# Pairing a minibinder with a strand of PorC

An exposed β-strand offers backbone hydrogen bonds to almost any partner strand, so a selective binder must also fit the mixture of greasy, aromatic and charged side chains around it. That is the problem posed by this site on PorC, a subunit of bacterial pyruvate synthase.

Target sequence: MKMEIIMAGFGGQGIMLMGEILAHSAMLEGREVSWIPSYGPEMRGGTANCMVVISDKRIPSPIISSPDVLVAMNKPSMEKFTPMVKSGGIVILNKALIDERPARDNIKVIEVDATGIADELGNMRVANMVALGVLIGETGIVKPETVIKSIDYFLPAHRKNMMEINEKALKRGIAEVQK

The starting minibinder has 74 residues: QEDERLVLTLYRPDEGGPDDIMRMLKIFRNEDNKYRIKVFPYNLDTGDSDELDEYEDLDLEEVEEKWREFIRRR

Predicted complex (target, then binder):
């Protein structure tokens, strides 16, 4: 099994953290994983992305040219990365910031109001966990209970009070694809 | 030699360096659920070079501490 995942959005939407939590979860479940953040001068325009590869075999490169899954938290990210997605791939869109669907008919598009759900829970900063919940609920790439453990490891001591809302956000995202 | 396997590779840019030069952190796990971490400079075009740091006989909590230090280093 191999799954190649691009996660992208604005800086401050916790894109890097979302990818690290996923990578950590896959490591705990015994897979080989690579994680690489966006780099270079073009990343300074306030956009962020990361690439996560999860595999049962050796990963020769962290760079993804044709992802199986895209998580796009804003319109520029959707526009940039959707053309790269494999035929039959999945695109998860933050509907709060993306008011149109991509012009492709050979992909599965999942719209989630990740920002609105996070705001309803009381903190817009957990929109990344809503989106991660949609990803794991749709793909089953890692178990929710493993992700919950990973969230706990990534919260610094001064933010441990955020554990409950992050867990709720994750579960809300899972519920969006499980009906 | 231990019967260990690579479980994770983390990358980050080298601050202030050329765009194609990264730092790479590799995490290995053995049969006893103990971990080894190796840190390399890494050129995306030419591959890795001489190891910069190595940490061995780590438990999971120690791995997570090295992960946090690696990602947040400036």
């Amino acid at each position: 099994m191999k799954m190649e995942i691009i996660m992208a959005g604005f800086g401050g939407q916790g894109i890097m953290l979302m990818g690290e939590i996923l990578a950590h979860s896959a490591m705990l479940e015994g897979r080989e994983v690579s994680w690489i953040p966006s780099y270079g001068p073009e990343m300074r325009g306030g956009t962020a992305n990361c690439m996560v590869v999860i595999s049962d075999k050796r990963i020769p490169s962290p760079i993804i040219s044709s992802p199986d899954v895209l998580v796009a938290m804003n319109k520029p990210s959707m526009e940039k990365f959707t053309p790269m997605v494999k035929s039959g791939g999945i695109v998860i869109l933050n509907k709060a910031l993306i008011d149109e669907r991509p012009a492709r008919d050979n992909i599965k598009v999942i719209e989630v109001d990740a920002t609105g759900i996070a705001d309803e829970l009381g903190n817009m900063r957990v929109a990344n966990m809503v989106a991660l919940g949609v990803l794991i609920g749709e793909t089953g790439i890692v178990k929710p209970e493993t992700v919950i453990k990973s969230i706990d490891y990534f919260l610094p001591a001064h933010r441990k009070n955020m554990m409950e809302i992050n867990e709720k956000a994750l579960k809300r995202g899972i519920a969006e694809v499980q009906k | 030699q231990e019967d260990e396997r690579l479980v994770l590779t983390l990358y980050r840019p080298d601050e202030g360096g050329p765009d194609d030069i990264m730092r790479m952190l590799k995490i290995f796990r053995n049969e006893d659920n103990k971990y080894r971490i190796k840190v390399f400079p890494y050129n995306l075009d030419t591959g890795d070079s001489d190891e910069l740091d190595e940490y061995e006989d780590l438990d999971l909590e120690e791995v997570e501490e090295k992960w946090r230090e690696f990602i947040r280093r400036r």

Its first strand pairs with target V33 and W35, while its helix lies against the target surface from E20 to L28 and reaches Y153 and F154. All structures and effects described here come from computer prediction, and none has been checked by experiment. Each variant is compared with the parent, the best design up to that point.

## The paired strand and the helix beside it

The first substitution is I to V at position 71, where the binder's helix rests against target E20 and W35. It is expected to make little difference. Valine keeps both contacts, which suggests that the extra carbon of isoleucine adds little.

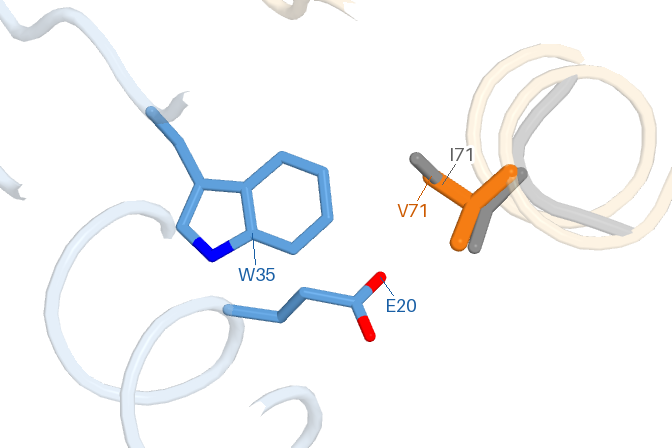
I to V at position 71 near target E20 and W35, with the old side chain in gray, the new one in orange and target residues in blue. Only one of the repeated predictions is pictured each time, with dashes for its possible hydrogen bonds; only those that persist from model to model count as bonds in the text.

At the start of the binder's first strand, R5 donates a hydrogen bond to the backbone of target G30, and L6 lies against target E32. A variant combines R to Q at position 5 with L to M at position 6. The pair is expected to hurt. Both new residues only graze their partners. Glutamine may be too short to reach the carbonyl and methionine too flexible to sit firmly, but their effects cannot be separated.

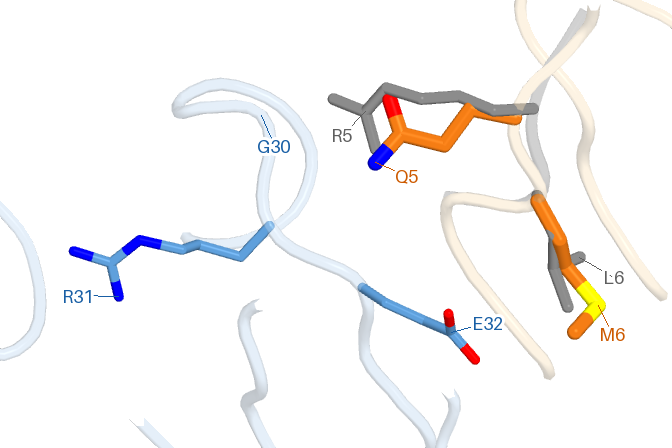
R to Q at position 5 and L to M at position 6, with target G30, R31 and E32.

Another variant pairs L to A at position 6 with R to F at position 68, where the binder's arginine hydrogen-bonds to the backbone of target Y153. This is expected to hurt badly. Alanine scarcely reaches E32, and phenylalanine gives up the hydrogen bond to lie against target F154. Binder L8 gains a contact with target A23, evidently too little to compensate. Either substitution could be responsible.

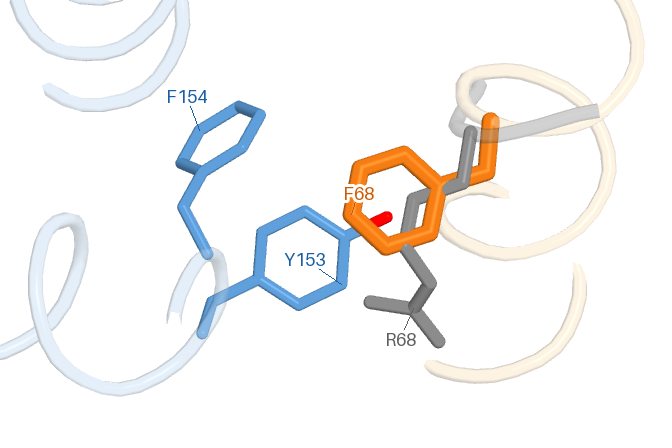
R to F at position 68, with target Y153 and F154.

Binder Y11 pairs through its backbone with target W35 and touches I36 and P62, while binder L44 meets target Y39. With Y to F at position 11 and L to F at position 44, the expected effect is negligible. F11 keeps all the tyrosine's contacts, so the hydroxyl appears dispensable. F44 leaves Y39 for target I36, P62 and I63, apparently an even trade.

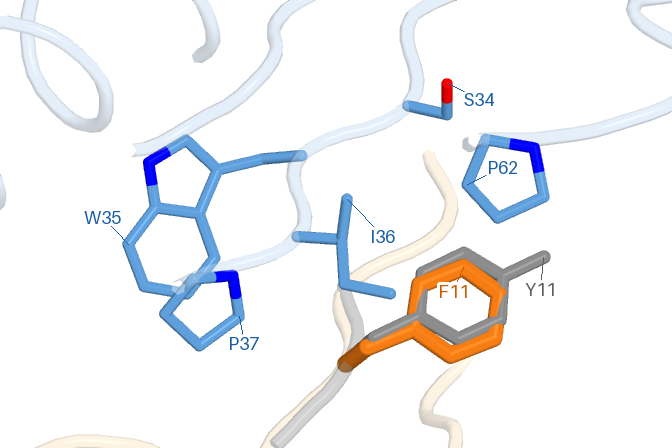
Y to F at position 11, with target S34 through P37 and P62.

In the middle of the paired strand, binder T9 forms backbone hydrogen bonds with target V33 and W35. Here T to L at position 9 accompanies L to V at position 44, the loop residue touching target Y39. A large loss is expected, and the complex can no longer be placed reliably. Leucine is bulkier than threonine and favors strands less, so it might disturb the pairing, although the loop substitution may contribute too.

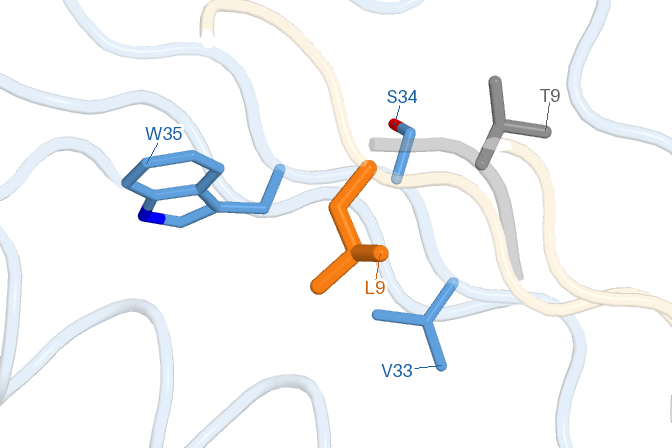
T to L at position 9, with target V33, S34 and W35.

## The flanks of the site

Binder D19 sits in a loop against target G40. The substitution D to T at position 19 is expected neither to help nor to hurt. Threonine makes no lasting contact with the target, implying that this peripheral touch is worth little.

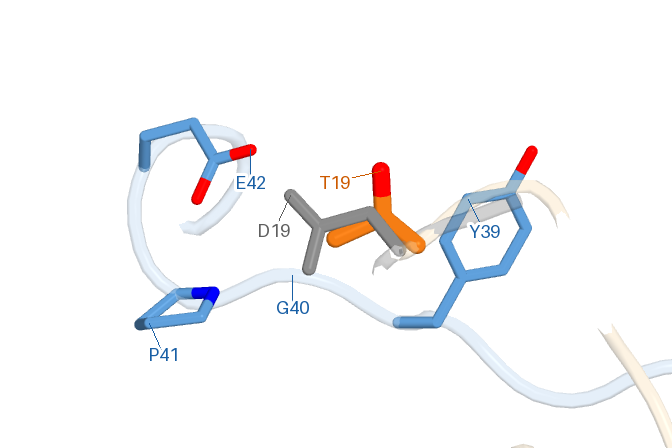
D to T at position 19, with target Y39 through E42.

Position 6, where the binder's leucine lies against target E32, now changes alone, from L to F. This variant is expected to hurt severely. The ring still meets E32, and binder R68 gains a backbone hydrogen bond to target Y153, so the contacts do not explain the loss. Together with the methionine and alanine variants, it hints that leucine's particular shape matters here.

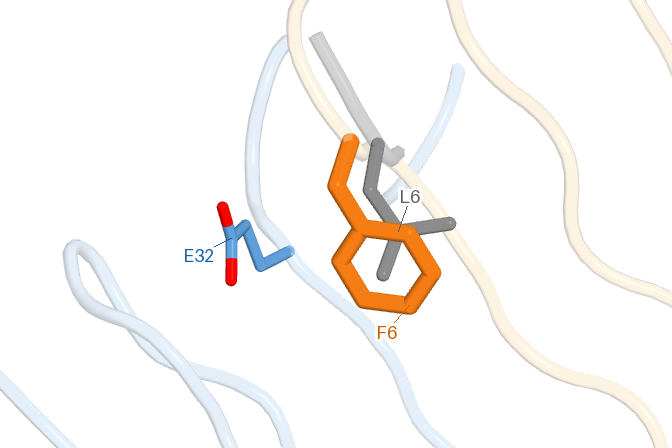
L to F at position 6, with target E32.

On the binder's helix, L60 touches target L28. The substitution L to F at position 60 is expected to hurt. The ring reaches both M27 and L28 of the target, but binder E64 loses its packing against target H24, and binder W67 loses both its hydrogen bond and its packing with target E20. The added bulk probably shifts the helix, gaining one contact at its neighbors' expense.

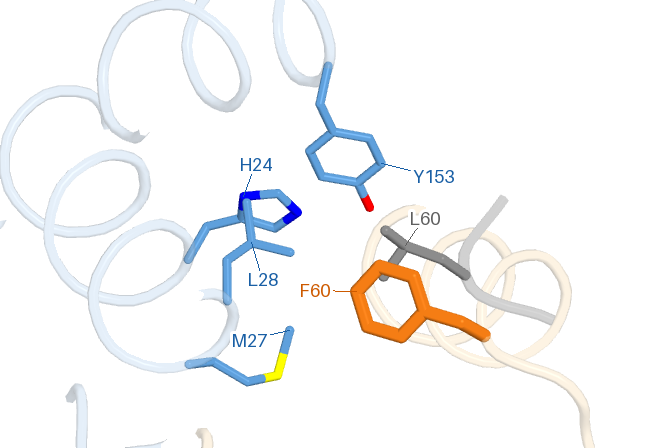
L to F at position 60, with target H24, M27, L28 and Y153.

From the binder's second strand, M22 extends to target I36 and Y39. Changing M to I at position 22 is also expected to hurt. Isoleucine only brushes I36 and misses Y39. The two residues are similarly hydrophobic, so the likely difference is reach: methionine is long and flexible, whereas isoleucine branches close to the backbone.

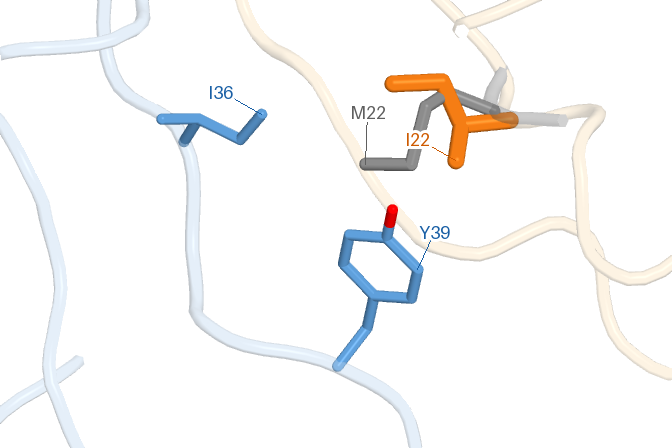
M to I at position 22, with target I36 and Y39.

## Side chains along the strand

The next variant makes two substitutions, R to W at position 5 and L to N at position 10. In the parent, these residues bond to the backbone of target G30 and lie against target W35, respectively. The expected harm is large, and no dependable binding arrangement emerges. Tryptophan cannot readily mimic arginine's long, flexible donor, and asparagine is polar and a poor strand former. Either could unsettle the pairing.

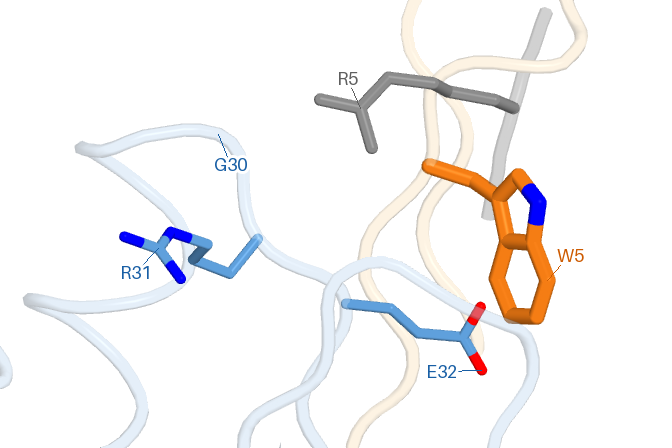
R to W at position 5, with the variant laid onto the parent's pose beside target G30, R31 and E32.

Binder L8 contacts target M27 and V33, and binder R29 hydrogen-bonds to the backbone of M27. Combining L to F at position 8 with R to V at position 29 is expected to hurt greatly. The binder settles in a different position, with F8 against target S34, I36 and P62, and V29 making no consistent contact. Crowding by the ring, loss of the arginine's bond, or both may displace it.

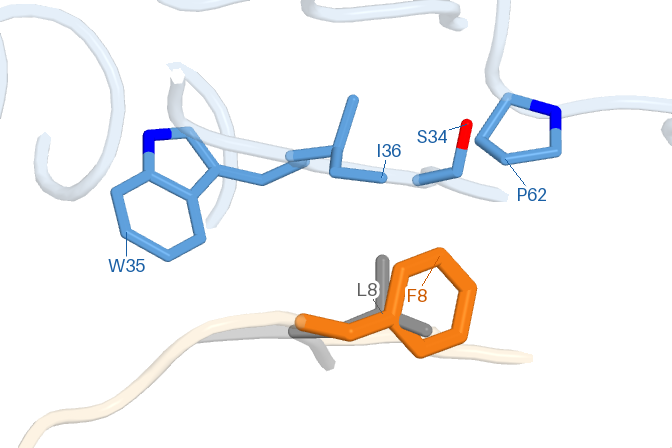
L to F at position 8, with the parent laid onto the new pose beside target S34, I36 and P62.

## The helix face and the ends of the site

Binder E64 hydrogen-bonds to target H24 and lies against both H24 and Y153. The substitution E to S at position 64 is expected to help, and this variant becomes the parent. Serine keeps the Y153 contact without engaging H24 in this model, while binder L8 gains a contact with target A23. A smaller, uncharged residue may let the surfaces settle closer and avoid the cost of partly burying a carboxylate.

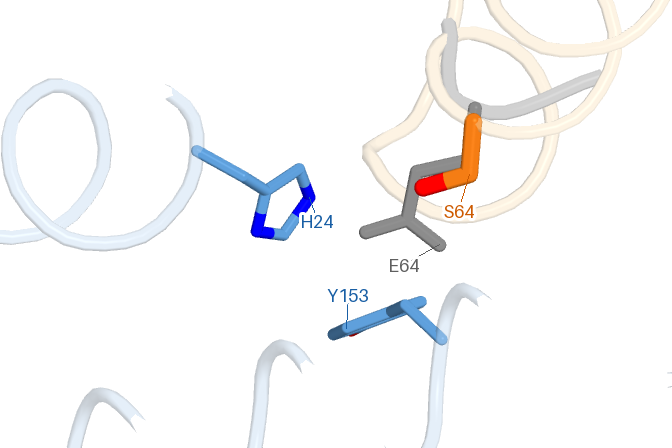
E to S at position 64, with target H24 and Y153.

In this parent, L8 touches target A23, M27 and V33, and Y11 still meets target W35, I36 and P62. A variant carrying L to A at position 8 and Y to F at position 11 is expected to help, so both substitutions pass into the new parent. A8 makes only glancing contact with M27 and V33, while F11 preserves the tyrosine's contacts. Binder R68 now lies against target F154, and binder L10 loses touch with target W35. Relief of crowding at position 8 is plausible, since F11 appeared earlier in a neutral pair, but neither substitution is tested alone.

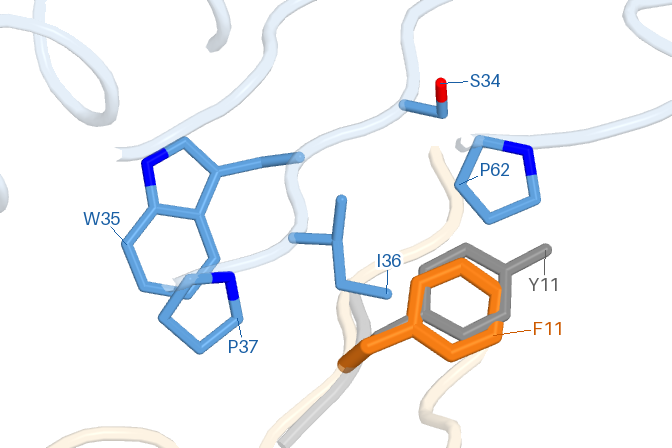
Y to F at position 11, with target S34 through P37 and P62.

With the binder's arginine resting on target F154, R to K at position 68 is expected to leave matters much as they are, and the parent is retained. Lysine keeps that contact and adds a hydrogen bond to the backbone of target Y153. Both residues offer a long aliphatic stem and a positive tip, which may make them interchangeable here.

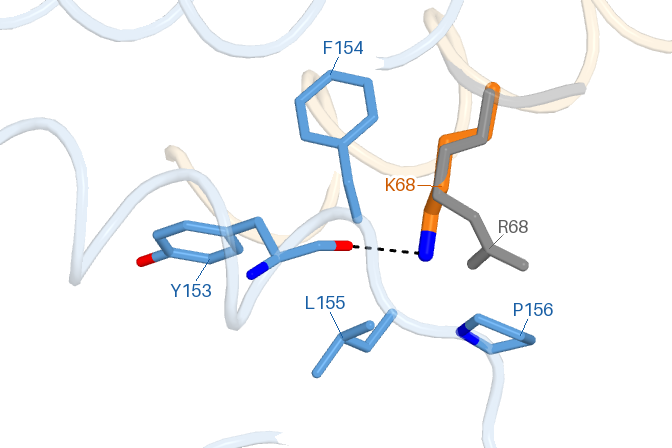
R to K at position 68, with target Y153 through P156.

Binder D19 now only skims target Y39, G40 and P41, while binder M22 still meets target I36 and Y39. Together, D to N at position 19 and M to I at position 22 are expected to hurt. Neither new residue holds a stable contact. Isoleucine is the likelier cause, because it was unfavorable alone and position 19 tolerated threonine.

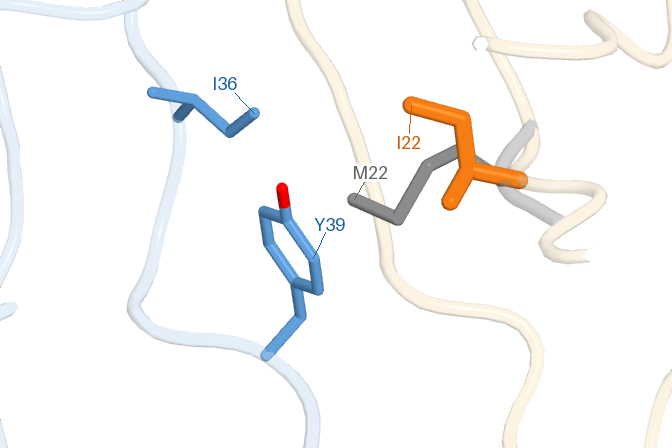
M to I at position 22, with target I36 and Y39.

## What the target asks of a binder

The best design carries L to A at position 8, Y to F at position 11 and E to S at position 64: QEDERLVATLFRPDEGGPDDIMRMLKIFRNEDNKYRIKVFPYNLDTGDSDELDEYEDLDLEEVSEKWREFIRRR

It is predicted to bind better than the starting design, with a confidently modelled interface. In this model, binder S64 does hydrogen-bond to target H24, and binder R72 forms a salt bridge with target E20.

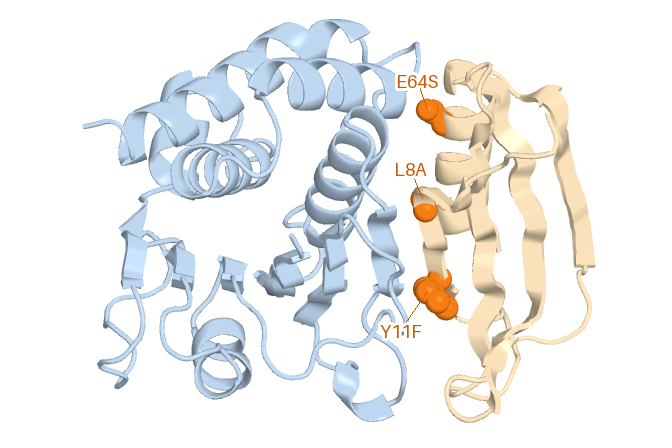
The final complex, with the target in pale blue, the binder in pale orange and the side chains that differ from the start as orange spheres.

The predictions favor a strand that pairs with target V33 and W35 through binder positions 7, 9 and 11, with an aromatic ring at 11 against target I36 and P62. They favor leucine at 6 beside target E32 and the reach of methionine at 22 toward target I36 and Y39. Arginines at 5 and 29 bond to the target backbone and seem worth keeping, as does T9, although each is changed only in a pair.

On the helix, W67, never varied, spans target E20, A23, H24, M27 and F154. Around it, the predictions favor leucine at 60, a small polar residue at 64, arginine or lysine at 68, and isoleucine or valine at 71. Positions 19 and 44 look more permissive. They disfavor phenylalanine at 6 or 60 and isoleucine at 22, and, less certainly, bulk at 8, where alanine suffices.